Minibinder variants against a Rhodococcus protein kinase

Target, a Rhodococcus protein kinase (possibly a single domain of it): MQPPPAAALPPTPKSLPDNGTFKVGADIQPGEYVVSPTASHGYWERLSCLTGDFECIIANGIVQGDGYLTILPGDVAVTVQNVRLTPSANPARTGAPPPQSSGTDGQGFVGVSGARCNSSNPAVALGRTTQSLVVICETGVGRLYYKGVRLSDGASVEIDDPVRTATGFAVTNAGVQYSLSPEALVITEGSNQLASEPMLEYWAE

Starting minibinder, 75 residues: MKIRVNIVTIENAYDKDGEKLKPVTFQYNQEIDKEELEEFKKEFIEALSDVKDKFEKRGYYLEESSLEITYEEVN

Folding the sequences together gives this model.
């Protein structure tokens, strides 16, 4: 038989067109995907709306060889240009999975030393906003520490002894409090809110 | 020998009238053979340029704010 009619697929093993916009929950399901370029390079966008507005872009990436993309249940759509998406093996889940599309591993954000746990310490939480990368790390004796990087200039902090809260984590350094939750990274100094950065990707054990 | 390359770049964004928009974060990861690293970097810069050109055709202008590339050995 010829491949399924048009590039719009039968389900599994289903291939999507190399170019197009796919609605999450209808054309493509949340989960982890291998992304493969079908030209010299490919490009993808995760979208929060279909209006074409720039602000609909949650995240985007360039594909030069096989890589990974995680599509979240809250995403509205994914647009690809010269990219083939292939479902990867289903990972076992005990909660929110680590965000593969953010360039992370068991120690934090790959390639961003200020947002990677020291030594071989594992990450127990990760957060990404448009302005910051944040990781909560655990030492071999169970003490927690916070590392954060401001993406605009690479400035970083490492702060001992964050505490778990009902919604996430909080830590204070020299009167400045960093509160990490699935909704936001909030930074305050005394009664002054210095920042409130909406959370784009969040994972915690 | 394989290495894992990860790239995160932040781009300032502006519309055709010069109004500042939310920054855009580009991310990319790939496992490559170690000896391909320098060619990989060159190809990424070219690909980023092509993506920026496509944004310009949509009326959006990008200006690099930060770029971080790292690599680590994989098993």
């Amino acid at each position: 038989m010829q491949p399924p009619p048009a590039a719009a697929l039968p389900p599994t093993p289903k291939s999507l067109p190399d170019n197009g916009t796919f609605k999450v929950g209808a054309d493509i399901q949340p989960g982890e995907y291998v992304v493969s370029p079908t030209a010299s390079h490919g490009y993808w966008e995760r979208l929060s709306c279909l209006t074409g507005d720039f602000e609909c872009i949650i995240a985007n990436g360039i594909v030069q060889g096989d890589g990974y993309l995680t599509i979240l249940p809250g995403d509205v759509a994914v647009t690809v240009q010269n990219v083939r998406l292939t479902p990867s093996a289903n990972p076992a889940r005990t909660g929110a999975p680590p965000p593969q599309s953010s360039g992370t591993d068991g120690q934090g954000f790959v390639g961003v030393s200020g947002a990677r746990c020291n030594s071989s310490n594992p990450a127990v939480a990760l957060g990404r906003t448009t302005q910051s990368l944040v990781v909560i790390c655990e030492t071999g004796v169970g003490r927690l520490y916070y590392k954060g990087v401001r993406l605009s200039d690479g400035a970083s902090v490492e702060i001992d002894d964050p505490v778990r809260t009902a919604t996430g984590f909080a830590v204070t350094n020299a009167g400045v409090q960093y509160s990490l939750s699935p909704e936001a990274l909030v930074i305050t100094e005394g009664s002054n809110q210095l920042a409130s950065e909406p959370m784009l990707e969040y994972w915690a054990e | 020998m394989k290495i894992r390359v990860n790239i995160v770049t932040i781009e300032n964004a502006y519309d055709k009238d010069g109004e500042k928009l939310k920054p855009v974060t580009f991310q990319y990861n790939q496992e490559i053979d170690k000896e391909e690293l320098e060619e990989f970097k060159k190809e990424f810069i070219e690909a980023l340029s092509d993506v920026k050109d496509k944004f310009e055709k949509r009326g959006y202008y990008l200006e690099e704010s930060s770029l971080e590339i790292t690599y680590e050995e994989v098993n």

The site centred on target strands bearing Tyr43, Glu45, Asn60 and Ile62, flanked by helical Phe54 and loop residues His41, Ile57, Gln64 and Gly65. The binder covered it mainly with its second strand and first helix. All structures and binding effects described here were computed, not measured. Each variant was built on, and compared with, the best design so far, called the template.

1. Introduced into the starting template, Ile10→Tyr produced no net change in predicted binding. Neither side chain made steady contact with the target from this position on the binder's first strand, so the added ring and hydroxyl apparently had little to offer, although the pose shifted. Ile10 was retained.

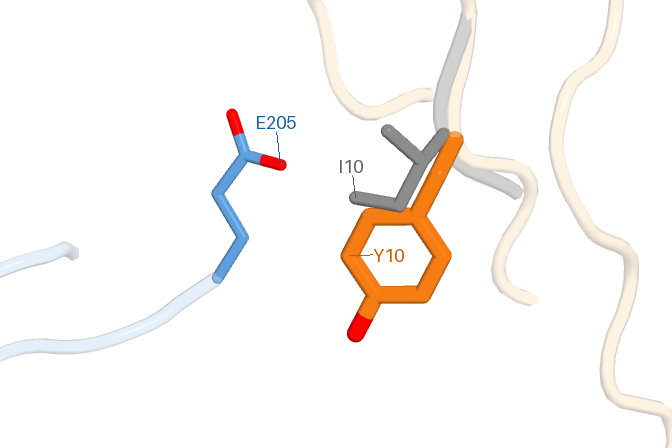
Ile10→Tyr with target Glu205, the old binder overlaid on the new pose (old side chain gray, new one orange, target residues blue). Dashes in these pictures mark polar contacts in a single prediction; a bond that most other predictions lack is treated as absent in the text.

2. The variant combining Val24→Ile and Gln27→Asn showed a gain in predicted affinity. In a shifted pose, the larger Ile24 on the second strand kept valine's contact with target Phe54 and also reached Ile57 and Asn60. Binder Gln27 had lain against target Trp44 and shared a backbone hydrogen bond with Asn60, whereas Asn27 only grazed that strand. Fuller hydrophobic packing may have outweighed this loss, but neither substitution was tested alone. Both entered the template.

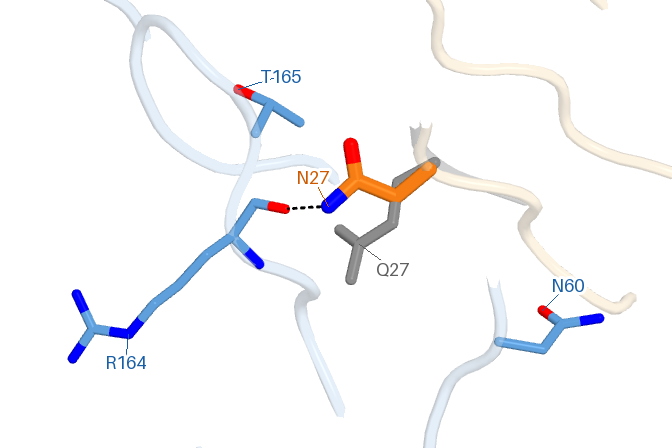
Gln27→Asn, with target Asn60, Arg164 and Thr165.

3. Under Lys22→His, the interaction was predicted to be essentially unaffected. The binder's loop lysine had only brushed target Phe54 and Glu55. Histidine rested against target Phe54 and Thr130 in a shifted pose, and binder Phe44 gained packing against target Gln64. These added contacts brought no evident benefit, and Lys22 stayed.

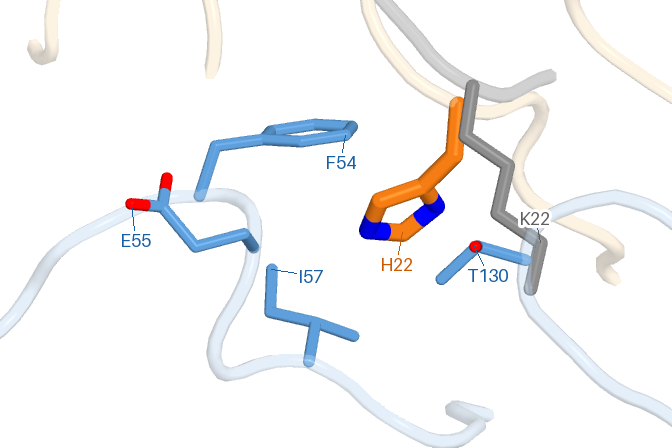
Lys22→His, with target Phe54, Glu55, Ile57 and Thr130.

4. Placed in the template's first helix, Phe44→Tyr produced a gain in predicted binding. Phenylalanine had contacted target Ile62, with its backbone hydrogen-bonded to Gln64. Tyrosine lacked that bond but packed against both residues, and its polar-tipped ring plausibly suited this boundary between a hydrocarbon side chain and an amide. Binder Tyr60 gained a hydrogen bond to the target backbone at Gly52, while binder Gln30 lost one at Gly65. Tyr44 was carried forward.

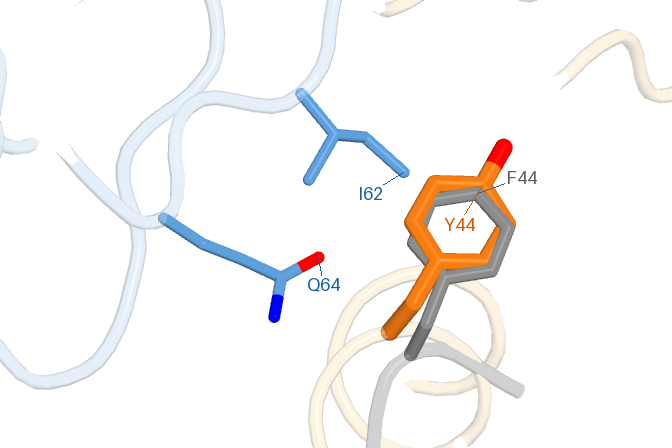
Phe44→Tyr, with target Ile62 and Gln64.

5. Variant Tyr28→Ile gave higher computed affinity. On the second strand, tyrosine had spanned target Ile62, Val63 and Gln64 and hydrogen-bonded to the backbone of Gln64 and Gly65. Isoleucine touched only Gln64. The pose shifted, and although some other contacts lapsed, binder Ala47 reached target Ile62 and the backbone of binder Tyr44 bonded to target Gln64. A compact, strand-favouring side chain may have let the helix seat better. Ile28 joined the template.

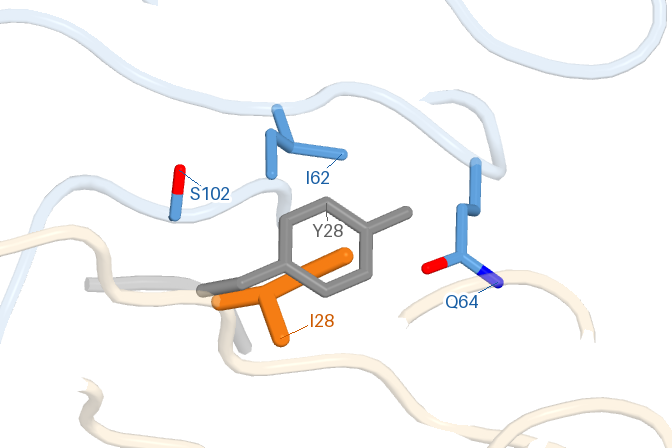
Tyr28→Ile, with target Ile62, Gln64 and Ser102.

6. With Glu31→Asp, the modelled interaction was about the same. The pose shifted, but neither acid engaged the target steadily from this second-strand position, which probably explains why shortening the side chain at constant charge mattered little. The template kept Glu31.

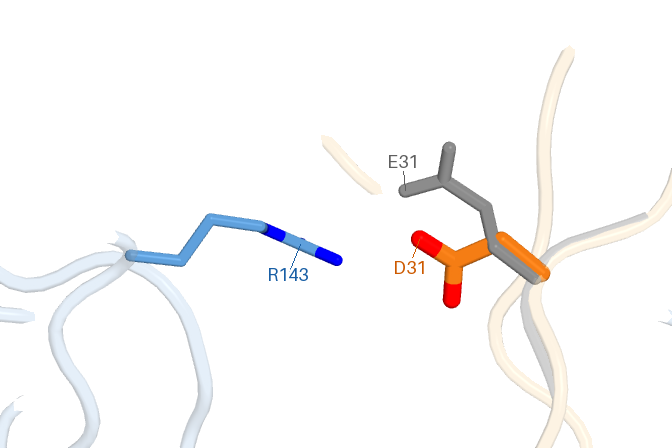
Glu31→Asp, with target Arg143.

7. Introducing Lys22→Glu made no appreciable difference to predicted binding. Both loop side chains merely skimmed target Phe54. Binder Gln30 and Ala47 lost their packing against target Gly65 and Ile62, respectively, at no apparent cost. Taken with the histidine variant, this suggested that charge was unimportant at position 22. The template was unchanged.

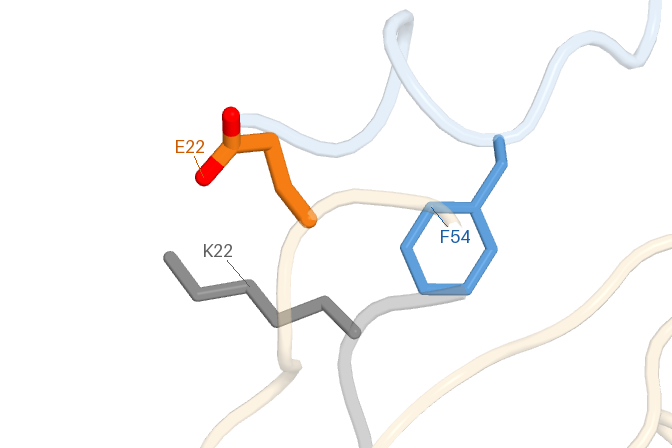
Lys22→Glu, with target Phe54.

8. Variant Ala47→Leu showed a large loss in predicted affinity. The alanine methyl on the first helix had fitted against target His41 and Ile62. Leucine may have been too bulky for that space, but the variant could not be placed reliably on the target, leaving its contacts unknown. Ala47 was retained.

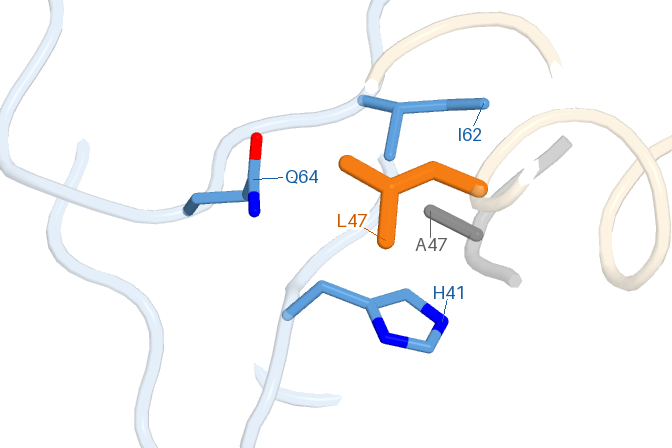
Ala47→Leu, with target His41, Ile62 and Gln64.

9. Under Ala47→Pro, the interaction was predicted to be strongly disfavoured. Again no dependable pose emerged. Proline lacks the amide hydrogen needed for helical hydrogen bonding and may have distorted the segment facing target His41 and Ile62. Both replacements were consistent with a need for a small, helix-compatible residue, and alanine stayed.

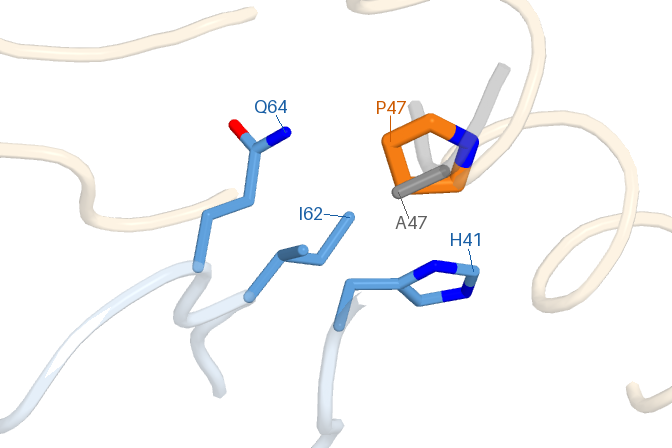
Ala47→Pro, with target His41, Ile62 and Gln64.

10. Introduced together, Leu21→Ser and Phe55→Tyr produced a loss in predicted binding. The loop serine still touched target Phe54, though it offered less hydrophobic surface than leucine. On the helix, Tyr55 also kept Phe54 but exchanged packing against target Ile57 for a hydrogen bond to Glu45. The shifted pose added backbone bonds along the second strand, yet binder Arg58 lost its salt bridge to target Glu45 and binder Tyr60 its bond to the target's Phe54 backbone. Added polarity may have suited this patch poorly, but the effects of the two substitutions could not be separated. Neither was kept.

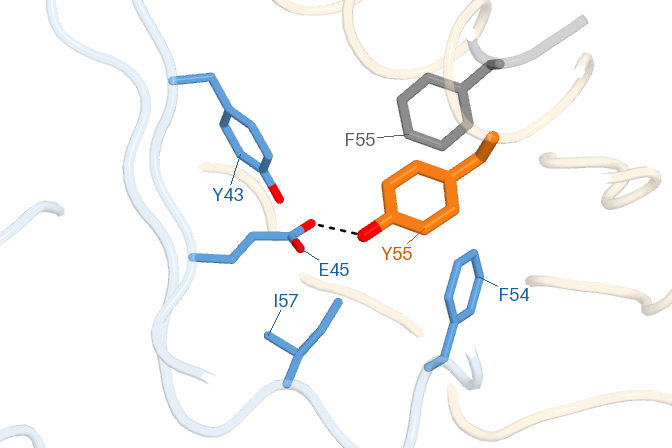
Phe55→Tyr, with target Tyr43, Glu45, Phe54 and Ile57.

11. The variant pairing Asn29→Ser with Phe55→Lys had much lower computed affinity. Binder Asn29 had grazed target Gln100 and Ser101, while serine made no lasting contact. Lys55 touched target Phe54 and hydrogen-bonded to Tyr43 but lost Ile57. As the pose moved, binder Ile28 left target Gln64, and new hydrogen bonds elsewhere did not compensate. Both replacements of Phe55 had thus given up target Ile57, hinting that a nonpolar ring fitted best, though each came with a second change. The template stood.

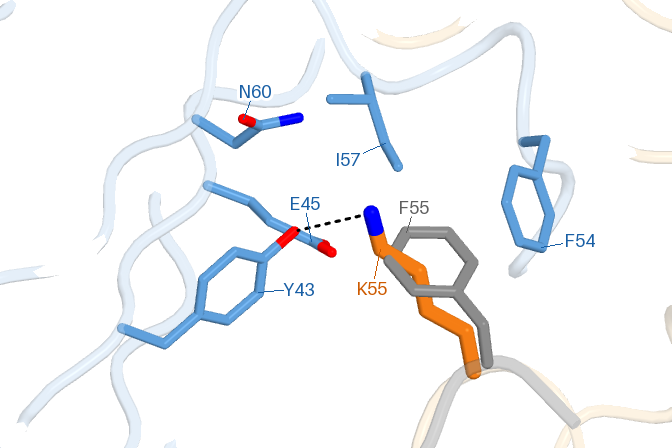
Phe55→Lys, with target Tyr43, Glu45, Phe54, Ile57 and Asn60.

12. With Glu43→Asp, the modelled interaction was favoured. Glutamate on the binder's helix had made only glancing contact with target Ser40 and Gln64, and the shorter aspartate added just a light touch on His41, so local contacts did not explain the gain. Elsewhere, binder Phe26 reached target Gly61 and binder Lys54 hydrogen-bonded to target Gln81, while target Gln64 lost its contact with binder Ile28 and its bond to the Tyr44 backbone. Asp43 was carried forward.

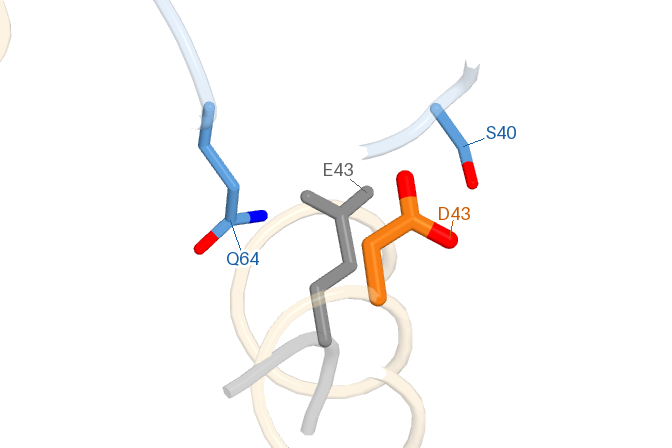
Glu43→Asp, with target Ser40 and Gln64.

13. In the new template, Asn29→Glu produced a large loss in predicted binding. The strand asparagine had lightly touched target Pro98, Pro99 and Gln100, whereas glutamate grazed target Tyr68 in a shifted pose. Binder Asn27 and Asp50 gained contacts, but binder Ala13 and Leu21 came off target Phe54, and Ile28 came off target Ile62. The longer, charged side chain may have acted indirectly, displacing hydrophobic packing. Asn29 stayed.

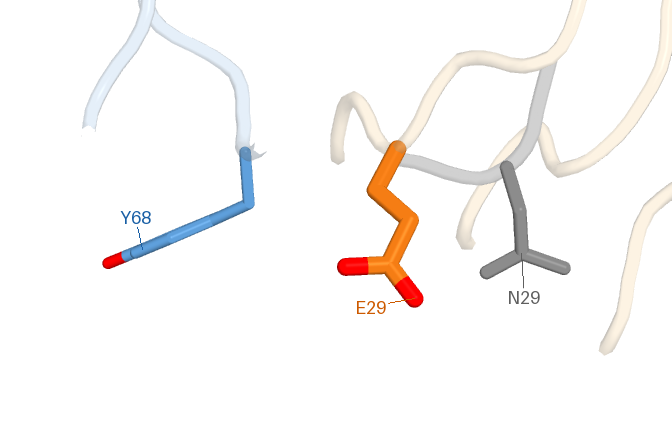
Asn29→Glu, with target Tyr68.

14. Variant Ile28→Tyr, a return to the starting residue, showed a steep drop in predicted affinity. Isoleucine now lay against target Ile62. Tyrosine kept that contact and both packed against target Gln64 and bonded to its backbone. The pose shifted, however, and despite some new packing, binder Phe26 left target Gly61, while binder Gln30 and Phe40 lost hydrogen bonds to target Asp66 and Gln64, respectively. As in variant 5, the ring seemed to make its contacts at its neighbours' expense. Ile28 was retained.

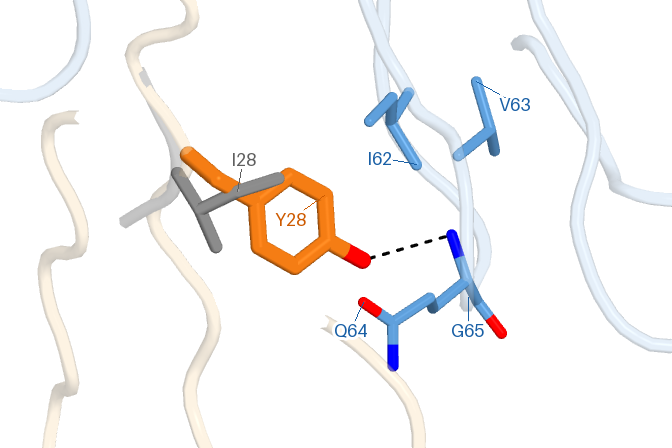
Ile28→Tyr, with target Ile62, Val63, Gln64 and Gly65.

15. Under Ile28→Arg, the interaction was computed to be strongly disfavoured. Arginine left target Ile62 to lie against Val63 and hydrogen-bond to the Gly65 backbone. In the altered pose, binder Ala47 also lost target Ile62 and binder Phe26 lost Gly61, although Ile24 and Asp50 gained packing. Like tyrosine, arginine was probably too large to let the surrounding interface settle, and it was not adopted.

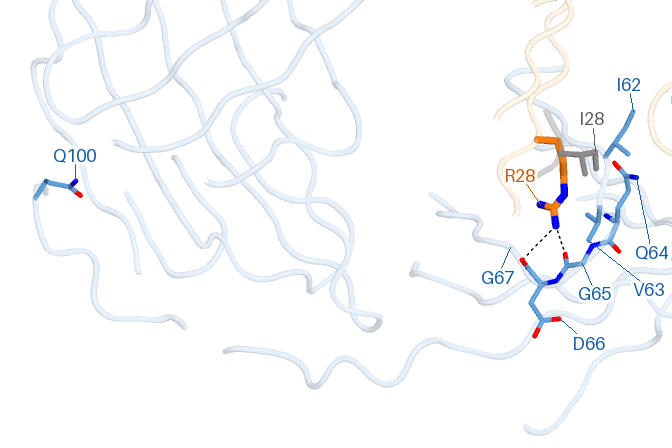
Ile28→Arg, with target Ile62 through Gly67 and Gln100.

16. Placed in the first strand, Arg4→Trp produced a large loss in predicted binding. Arginine had only skirted target Pro97 and Pro98, and the variant yielded no trustworthy pose. Such faint contacts did not account for the result, though the bulky ring might have crowded the target loop or disturbed the binder's own sheet. Arg4 stayed.

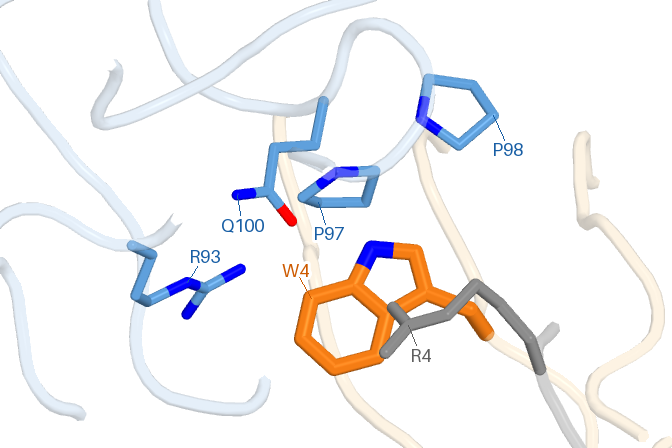
Arg4→Trp overlaid on the template's pose, with target Arg93, Pro97, Pro98 and Gln100.

17. Variant Ile24→Thr showed a loss in computed affinity. Isoleucine had rested against target Phe54, whereas threonine hydrogen-bonded to target Asn60. The pose shifted and binder Phe26 lost target Tyr43. Valine, isoleucine and threonine all suit strands, so lost hydrophobic packing was a likelier cause than backbone preference. Ile24 was retained.

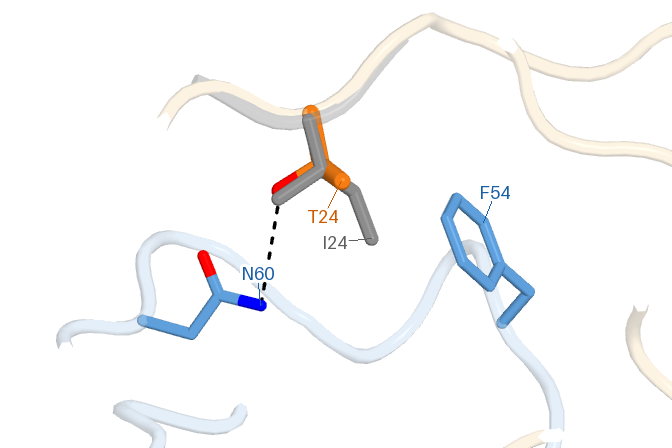
Ile24→Thr, with target Phe54 and Asn60.

The best design was variant 12, carrying Val24→Ile, Gln27→Asn, Tyr28→Ile, Glu43→Asp and Phe44→Tyr. Its interface was modelled with confidence, and its predicted binding was far better than that of the starting design.

Final sequence: MKIRVNIVTIENAYDKDGEKLKPITFNINQEIDKEELEEFKKDYIEALSDVKDKFEKRGYYLEESSLEITYEEVN

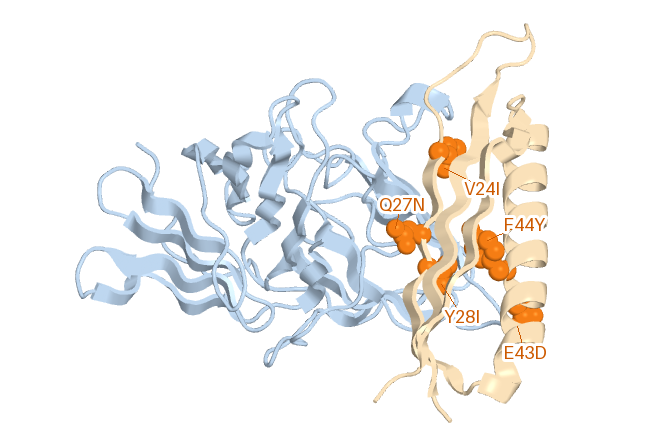
The final complex, with the target pale blue, the binder pale orange and side chains that differ from the start as orange spheres.

Overall, the predictions favoured hydrophobic cover for two target patches. Binder Ala13, Leu21, Ile24, Phe55 and Tyr60 surrounded target Phe54, while binder Phe26, Ile28, Tyr44, Ala47, Leu48 and Val51 gathered around target Ile62. Polar contacts completed the interface: binder Arg58 formed a salt bridge with target Glu45, and binder Gln30, Asp50, Lys54 and the Phe40 backbone hydrogen-bonded to the target's Asp66 backbone, His41, Gln81 and Gln64, respectively.

Among the binder residues tried, the predictions preferred compact, branched hydrophobic side chains at 24 and 28, tyrosine at 44, alanine at 47 and, for less clear reasons, aspartate at 43. Paired substitutions gave weaker support for keeping 21 and 55 nonpolar. Positions 10, 22 and 31 tolerated the changes made. The predictions argued against bulk or proline at 47, long side chains at 28, glutamate at 29, tryptophan at 4, and giving up packing on either hydrophobic patch for a new hydrogen bond.